The target is a DinB family protein from Alicyclobacillaceae.

Target sequence: MTKVAPFADAWLRHRLITSDILDGLTDDHALEFKPWDGAMSLRELVVHMLVAADMFTSTVQNGSFSRPNPDALPKPTTLAELRAATHDFTNRTKDQLASISDETYDKMIDTTQVFGQPLPAHALLGIMKDHEIHHKGQLFVYGRMLGMEKMPPIVRRTI

Starting binder sequence: MKTEAEQAADIFFPGQEAVKKKLKKLAKERGIKEEDVANLAMYIAIMFYNDPDVIEEGVDLYLKKKQ

In silico complex, binder last:
Amino acid sequence: MTKVAPFADAWLRHRLITSDILDGLTDDHALEFKPWDGAMSLRELVVHMLVAADMFTSTVQNGSFSRPNPDALPKPTTLAELRAATHDFTNRTKDQLASISDETYDKMIDTTQVFGQPLPAHALLGIMKDHEIHHKGQLFVYGRMLGMEKMPPIVRRTI
Amino acid sequence: MKTEAEQAADIFFPGQEAVKKKLKKLAKERGIKEEDVANLAMYIAIMFYNDPDVIEEGVDLYLKKKQ
Repeated sequence: MTKVAPFADAWLRHRLITSDILDGLTDDHALEFKPWDGAMSLRELVVHMLVAADMFTSTVQNGSFSRPNPDALPKPTTLAELRAATHDFTNRTKDQLASISDETYDKMIDTTQVFGQPLPAHALLGIMKDHEIHHKGQLFVYGRMLGMEKMPPIVRRTI
Repeated sequence: MKTEAEQAADIFFPGQEAVKKKLKKLAKERGIKEEDVANLAMYIAIMFYNDPDVIEEGVDLYLKKKQ
């Protein structure tokens, strides 16, 4: 078992809750919902979660911060497209995590331009999970405000 | 045409126009170089709640770490 494997499992359990929330939505107008002026729309929030996780795993693989390509961002216009993008990015991030060797997991990554110092890869992965959990919590609120009655648990026991 | 800093802000703060406006204002006031504004946006998005009333502390901490 690699050092990353327990982390990847924990991260995936949180990501699958995002998918569970999306599966509970029924109206494409949900994509444009904002809880207030200036908030992310539901679409923007979910895409941000997908892209952020991809950025963290790419950063670990590349050894330096890898900003997302703005031209490659998913631009879903329906719930079906948003779910498909979530599925595709989740599989991509799973595969990226699975490729992280024990050596890479412990490697110092040059994050100096952002954090003022290098950080070990496992610290960046910890931030990735913190970020995932933070926004997942926001998504529960979006779902409730959109009228979802049945909400998934905040910790998933199965994949 | 969007600058690199504006592209980064759109990536890290999608739809959050008040946050992006405040960040741009602070970056100009503090004399932060264009290439560093993208890194600043990333730092703020990672470490701070995305609220225009909160991010000034984050900007000042970023600059302190760059010293």

Every structure and binding outcome here is a computed prediction, and none has been measured.

Does predicted binding rise after changing the binder's glutamine 16 to phenylalanine? This loop residue rests against the target's Met40.

Prediction: No, it falls sharply, and the starting design remains the incumbent. The variant finds no reliable placement on the target. An aromatic ring might seem a good partner for methionine, but this loop may need something slimmer or more polar.

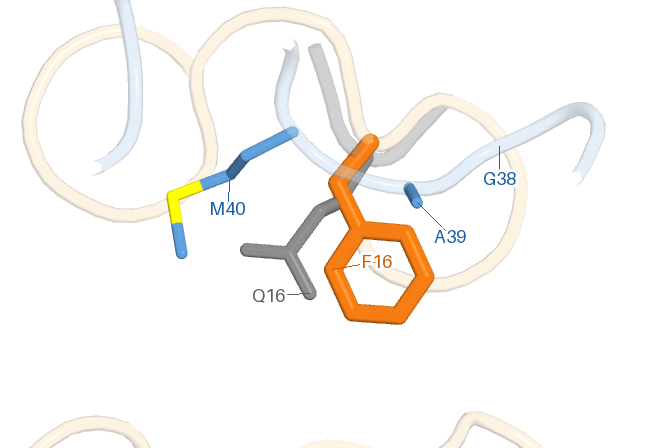
Glutamine 16 to phenylalanine, overlaid on the earlier pose near target Gly38, Ala39 and Met40, with the old side chain gray, the new one orange and target residues blue. Each close-up shows one of several predicted models, with close polar atoms joined by dashes; only those that persist from model to model count as bonds in the text.

Do alanine 45 to serine and tyrosine 62 to tryptophan reduce the binder's modelled affinity? Ala45, in helix 3, has no consistent contact. Tyr62, in helix 4, leans on target Val114 and hydrogen bonds to the backbone of target Gln113.

Prediction: No, they raise it, and this variant becomes the incumbent. Ser45 grazes target His48 and His131, while Trp62 hydrogen bonds to the backbone of target Val114. The indole may position its donor well, though either substitution could be responsible.

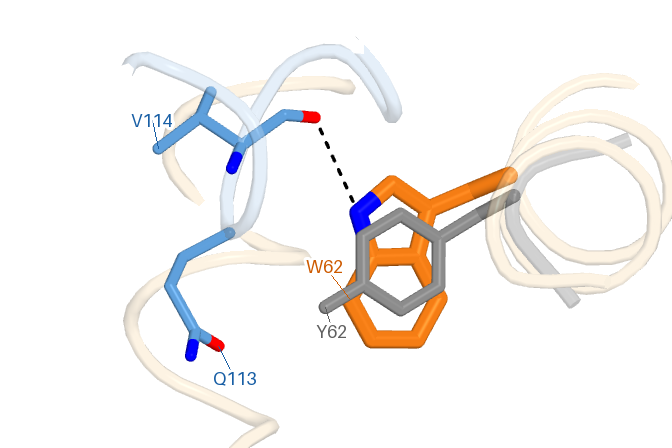
Tyrosine 62 to tryptophan, beside target Gln113 and Val114.

Is glutamate 35 to aspartate expected to give a stronger binder, a weaker one or no change? Glu35 sits in helix 3 with no regular partner on the target.

Prediction: No change to speak of, so the incumbent stays. Asp35 keeps the negative charge but only brushes target Arg67, probably too lightly to matter.

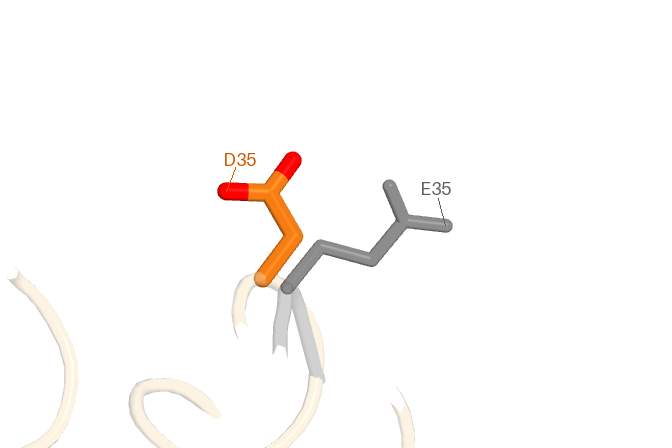
Glutamate 35 to aspartate, with no target residue close enough to be drawn.

Should methionine 42 to isoleucine be avoided? Met42, in helix 3, nestles among the target's Met55, Phe65 and Val114.

Prediction: No, it boosts binding and is carried forward. Ile42 keeps those neighbors and adds target Arg67. In helix 1, binder Ile11 now reaches target Leu73, and binder Phe12 reaches target His48 and Pro68. A stiffer, branched side chain may seat the whole binder more snugly.

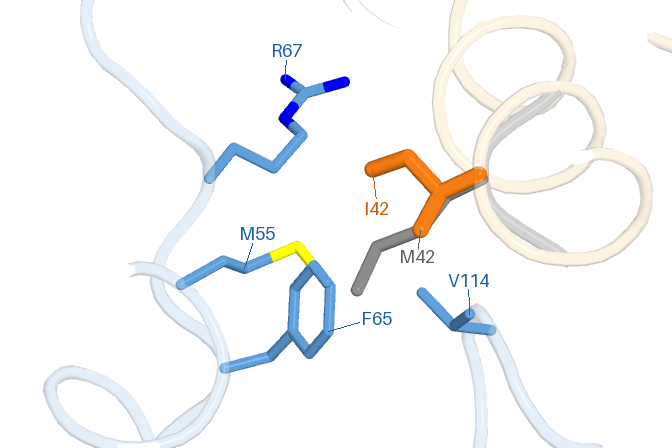
Methionine 42 to isoleucine, among target Met55, Phe65, Arg67 and Val114.

Does predicted binding rise after phenylalanine 12 to tyrosine and isoleucine 42 to valine? Phe12 lies against target His48, Met55 and Pro68, and Ile42 against target Met55, Phe65, Arg67 and Val114.

Prediction: No, it falls steeply, and the variant is dropped. Tyr12 loses target His48 and Val42 loses target Arg67. The added hydroxyl may be hard to accommodate, or the shorter valine may leave a gap.

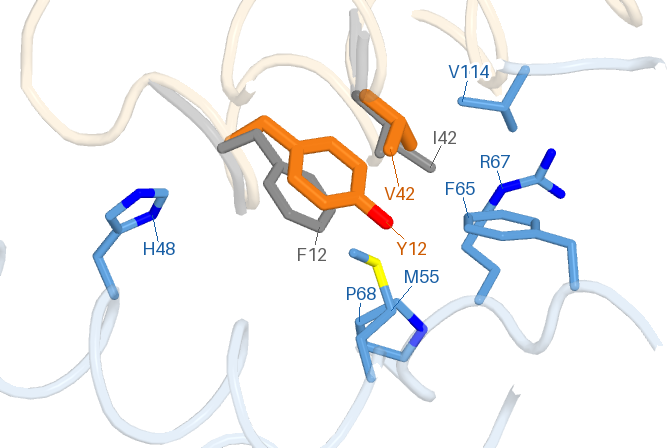
Phenylalanine 12 to tyrosine and isoleucine 42 to valine, with target His48, Met55, Phe65, Arg67, Pro68 and Val114.

Do isoleucine 11 to methionine and tyrosine 49 to phenylalanine reduce modelled affinity? Ile11 sits against target Pro68, Pro70 and Leu73, while the loop residue Tyr49 skims target Trp36 and Gln138.

Prediction: Yes, they reduce it, so neither is kept. Met11 retains the same partners and Phe49 settles onto target Trp36, but binder Phe12 loses target His48. A more flexible side chain at 11 might support helix 1 less well, though the pairing leaves the cause open.

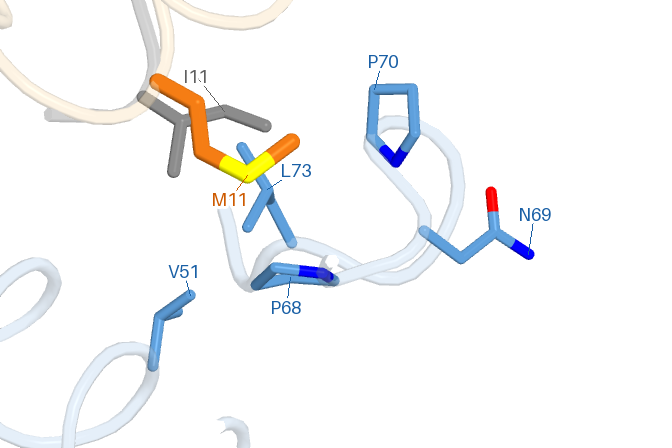
Isoleucine 11 to methionine, near target Val51, Pro68, Asn69, Pro70 and Leu73.

Stronger, weaker or unchanged: what is expected of proline 14 to glutamate, glycine 15 to histidine and asparagine 39 to arginine? Pro14 lies on target Met40 and Glu44, and its loop neighbor Gly15 grazes target Lys34, Gly38, Ala39 and Glu44. Asn39, in helix 3, meets target Gln113 and Val114.

Prediction: A much weaker binder, which is discarded. No dependable complex emerges. Replacing proline and glycine could reshape the loop, Glu14 could repel target Glu44, and Arg39 may be too long for its place.

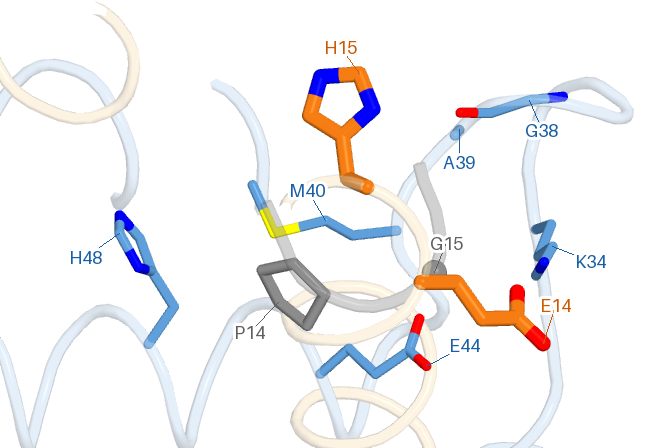
Proline 14 to glutamate and glycine 15 to histidine, overlaid on the earlier pose near target Lys34, Gly38, Ala39, Met40, Glu44 and His48.

Should alanine 38 to methionine be avoided? Ala38, in helix 3, makes only glancing contact with target Arg67.

Prediction: Yes, binding drops, and alanine stays. Met38 presses against that arginine, and the backbone of binder Gly15 gains a hydrogen bond to target Lys34. However, binder Ile11, Phe12 and Ile42 lose target Leu73, His48 and Arg67, respectively. The extra bulk seems to nudge the binder out of its fit.

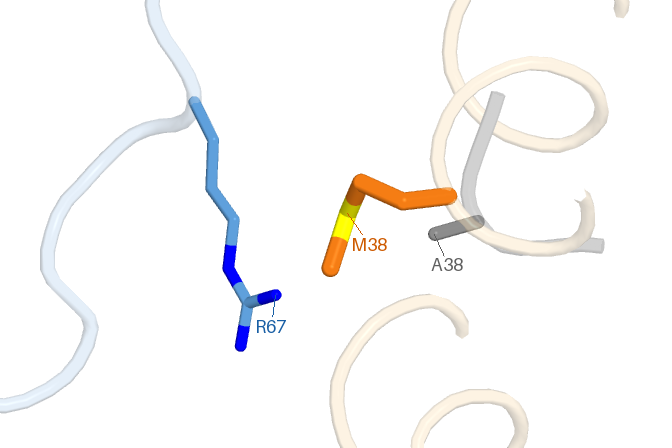
Alanine 38 to methionine, next to target Arg67.

Does predicted binding rise after phenylalanine 12 to methionine? The ring contacts target His48, Met55 and Pro68.

Prediction: No, it stays about flat, and the incumbent holds. Met12 only brushes target His48 and Pro68, which suggests that close aromatic packing is dispensable here.

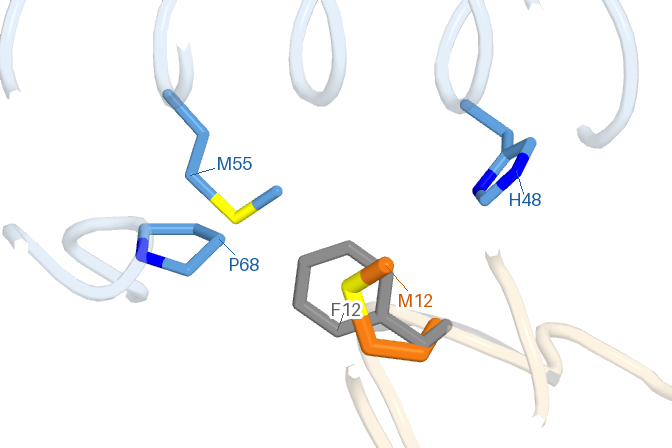
Phenylalanine 12 to methionine, with target His48, Met55 and Pro68.

Does isoleucine 46 to valine reduce modelled affinity? Ile46, in helix 3, fits against target Phe56, Phe115 and His131.

Prediction: No, it leaves it roughly as is, and isoleucine is retained. Val46 keeps those partners, and both it and binder Met47 reach target Ile127. Slightly closer seating may make up for the missing carbon.

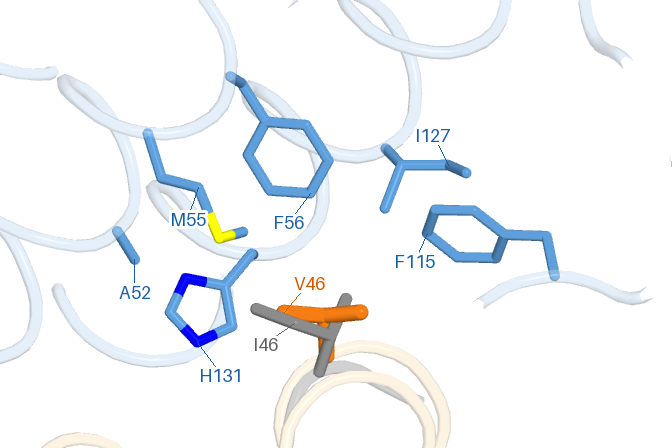
Isoleucine 46 to valine, among target Ala52, Met55, Phe56, Phe115, Ile127 and His131.

Which way is binding expected to go, if either, with isoleucine 42 to leucine and tyrosine 43 to aspartate? Ile42 fills the space among target Met55, Phe65, Arg67 and Val114, and Tyr43 covers target Val114 and Phe115.

Prediction: Far weaker, so the incumbent stands. The variant has no convincing docked arrangement. Trading a ring for a charge against a greasy surface is a likely cost, although leucine's different branching could contribute.

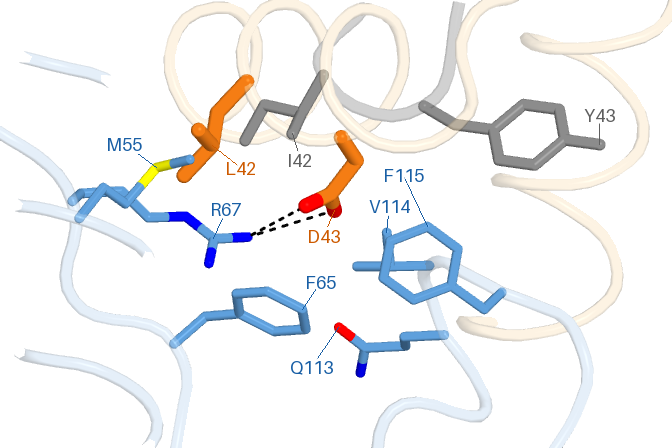
Isoleucine 42 to leucine and tyrosine 43 to aspartate, with target Met55, Phe65, Arg67, Gln113, Val114 and Phe115.

Should tryptophan 62 to asparagine be avoided? Trp62 hydrogen bonds to the backbone of target Val114.

Prediction: Yes, binding drops, and tryptophan stays. Asn62 preserves that bond, and binder Lys66 even gains packing and a hydrogen bond to the backbone of target Gln113. The contacts do not explain the loss; perhaps the large ring also steadies helix 4.

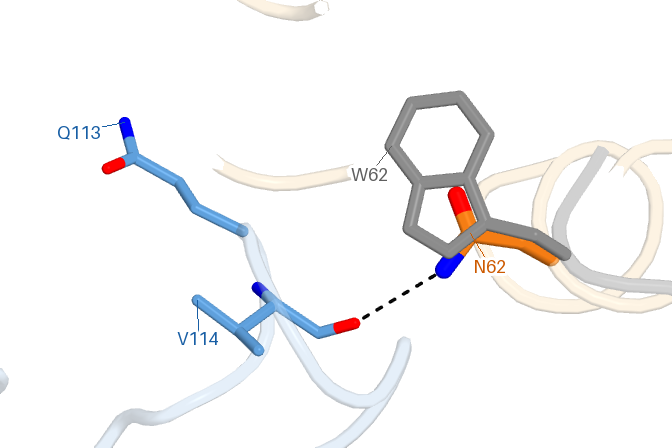
Tryptophan 62 to asparagine, beside target Gln113 and Val114.

Does predicted binding rise after lysine 66 to glutamine? Near the end of helix 4, Lys66 lightly touches target Thr112 and Gln113.

Prediction: Yes, it rises, giving a new incumbent. Gln66 hydrogen bonds to the backbone of target Thr112. Its shorter, neutral side chain probably meets that backbone more readily than a mobile lysine does.

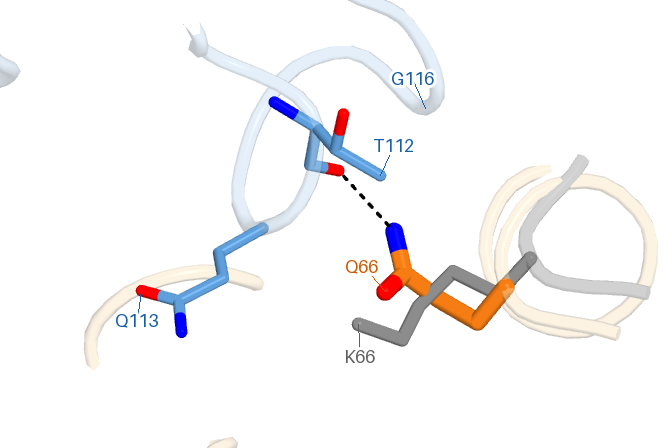
Lysine 66 to glutamine, near target Thr112, Gln113 and Gly116.

Do alanine 8 to isoleucine, phenylalanine 12 to methionine and glutamate 35 to aspartate together reduce modelled affinity? Ala8, in helix 1, has no lasting contact. Phe12 meets target His48, Met55 and Pro68, and Glu35 now grazes target Arg67.

Prediction: No, they raise it, and all three enter the incumbent. Ile8 rests on target Pro68, while Met12 skims target Met40, His48 and Pro68. Asp35 forms a salt bridge and a backbone hydrogen bond with target Arg67. Binder Ile11 also gains target Val51, and binder Gln66 settles against target Gln113.

Met12 and Asp35 were each neutral alone in earlier designs. It is tempting to credit Ile8, but it is never tried by itself, and the new salt bridge suggests the substitutions may cooperate.

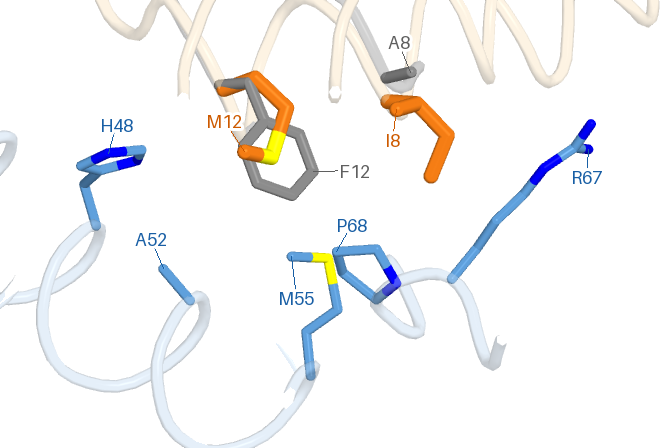
Alanine 8 to isoleucine and phenylalanine 12 to methionine, with target His48, Ala52, Met55, Arg67 and Pro68.

Are isoleucine 42 to methionine, isoleucine 46 to leucine and glutamine 66 to lysine expected to strengthen binding, weaken it or change nothing? Ile42 contacts target Met55, Phe65, Arg67 and Val114, and Ile46 contacts target Met55, Phe56, Phe115 and His131. Gln66 holds target Thr112 and Gln113.

Prediction: A far weaker binder, which is set aside. Met42 loses target Met55, Leu46 loses target Phe115, and Lys66 gives up the bond to target Thr112. Binder Trp62 and Lys65 also lose their links to target Gln113 and Gly116, though binder Glu4 gains packing with target Arg67. Undoing two earlier gains probably explains much of this, so leucine cannot be judged separately.

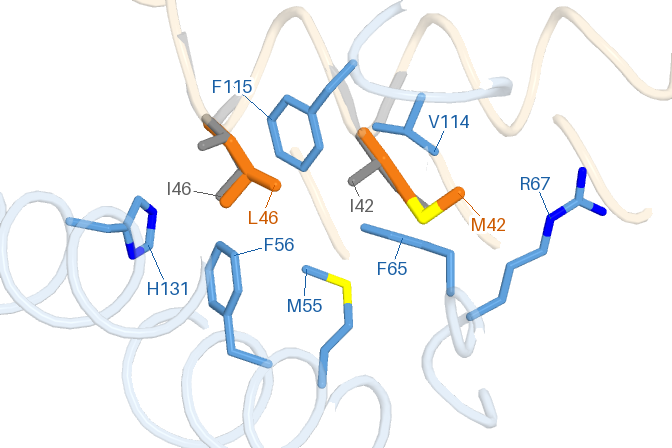
Isoleucine 42 to methionine and isoleucine 46 to leucine, among target Met55, Phe56, Phe65, Arg67, Val114, Phe115 and His131.

Should proline 14 to lysine, tyrosine 43 to tryptophan and tyrosine 49 to phenylalanine be avoided as a set? Pro14 rests on target Met40 and Glu44, Tyr43 on target Val114 and Phe115, and Tyr49 just reaches target Trp36.

Prediction: Yes, binding drops heavily, and none is kept. The complex can no longer be modelled with confidence. Both charges have now fared badly at 14, hinting that proline's shape matters, but never alone. Trp43 could also be too bulky.

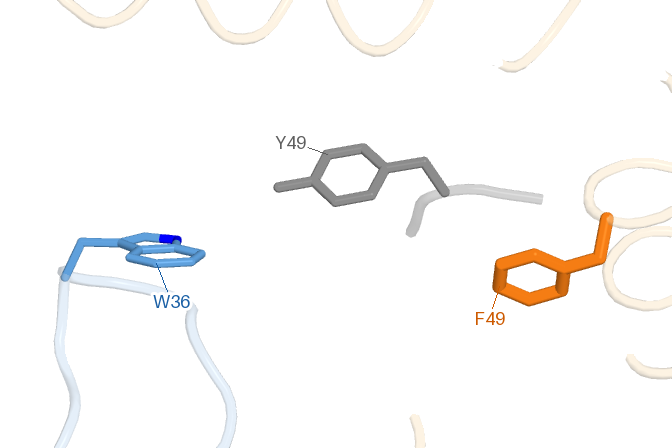
Tyrosine 49 to phenylalanine, overlaid on the earlier pose beside target Trp36.

Does predicted binding rise after methionine 12 to leucine and tryptophan 62 to methionine? Met12 brushes target Met40, His48 and Pro68. Trp62 now hydrogen bonds to the backbones of target Gln113 and Val114.

Prediction: No, it falls a long way, and the incumbent remains. Leu12 still grazes target His48 and Pro68, and Met62 touches target Val114 but has no donor to offer. Binder Ile11 loses a backbone hydrogen bond with target His48, and binder Gln66 its packing with target Gln113. Losing the indole plausibly hurts, though leucine may share the blame.

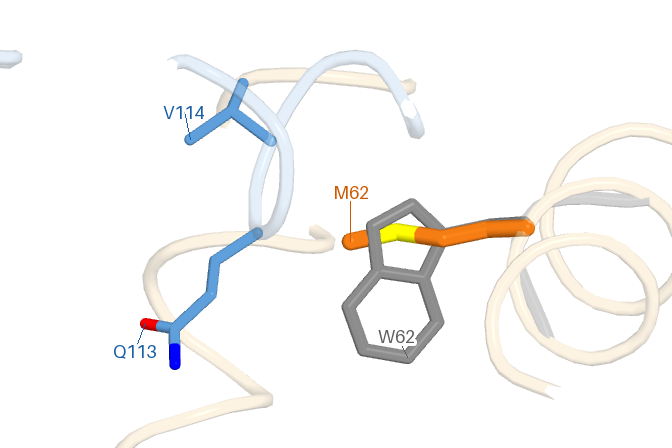
Tryptophan 62 to methionine, beside target Gln113 and Val114.

Do glutamate 4 to arginine and glutamine 16 to asparagine reduce modelled affinity? Glu4, in helix 1, forms a salt bridge with target Arg67, and Gln16 lies on target Met40.

Prediction: Yes, they reduce it, and the pair is dropped. Arg4 and binder Ile8 now touch target Pro70, while Asn16 merely skims target Gly38. That packing apparently cannot repay the lost salt bridge, the lost methionine contact, or both.

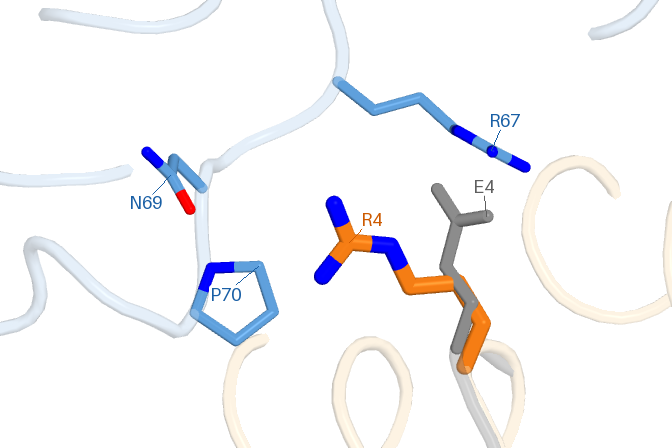
Glutamate 4 to arginine, near target Arg67, Asn69 and Pro70.

Stronger, weaker or the same: what is expected of isoleucine 42 to serine and tyrosine 43 to phenylalanine? Ile42 sits among target Met55, Phe65, Arg67 and Val114, with Tyr43 alongside on target Val114 and Phe115.

Prediction: A much weaker binder, leaving the incumbent in place. No trustworthy binding arrangement appears. A small polar serine would leave the hydrophobic pocket underfilled, although the missing tyrosine hydroxyl may matter too.

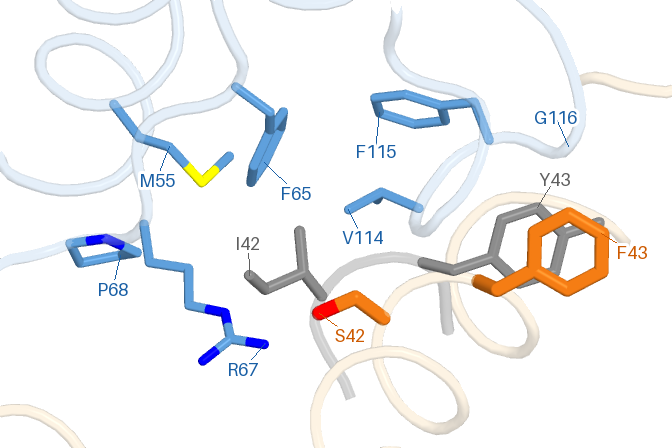
Isoleucine 42 to serine and tyrosine 43 to phenylalanine, overlaid on the earlier pose with target Met55, Phe65, Arg67, Pro68, Val114, Phe115 and Gly116.

That leaves the incumbent carrying Ile8, Met12, Asp35, Ile42, Ser45, Trp62 and Gln66 as the best design overall. It is predicted to bind far better than the start, with a confidently modelled interface.

Final binder sequence: MKTEAEQIADIMFPGQEAVKKKLKKLAKERGIKEDDVANLAIYISIMFYNDPDVIEEGVDLWLKKQQ

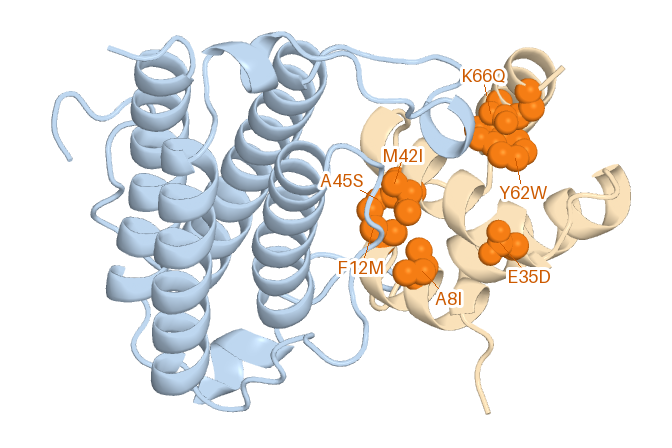
The final complex, with the target pale blue, the binder pale orange and side chains that differ from the start as orange spheres.

The predictions favor a hydrophobic face on the binder's helix 3, set against target Met55, Phe56, Phe65, Val114 and Phe115. Isoleucine does best at binder position 42, isoleucine or valine suits 46, and Tyr43 and Met47 cover target Phe115. In helix 1, branched hydrophobic residues at 8 and 11 fit the target's loop around Pro68, while 12 accepts phenylalanine or methionine.

Around that core, the favored design offers acidic side chains at 4 and 35 to target Arg67, with Asn39 adding a hydrogen bond and a small residue at 38 leaving room. Trp62 and Gln66 supply hydrogen bonds to the target's backbone from Thr112 to Val114, and Pro14 and Gln16 rest on target Met40.

The predictions argue against phenylalanine at 16, methionine at 38 and asparagine at 62. With less certainty, since these substitutions came only in combination, they also discourage replacing Pro14 or Tyr43, shrinking Ile42, reversing the charge at 4 and removing the hydrogen bond donor at 62.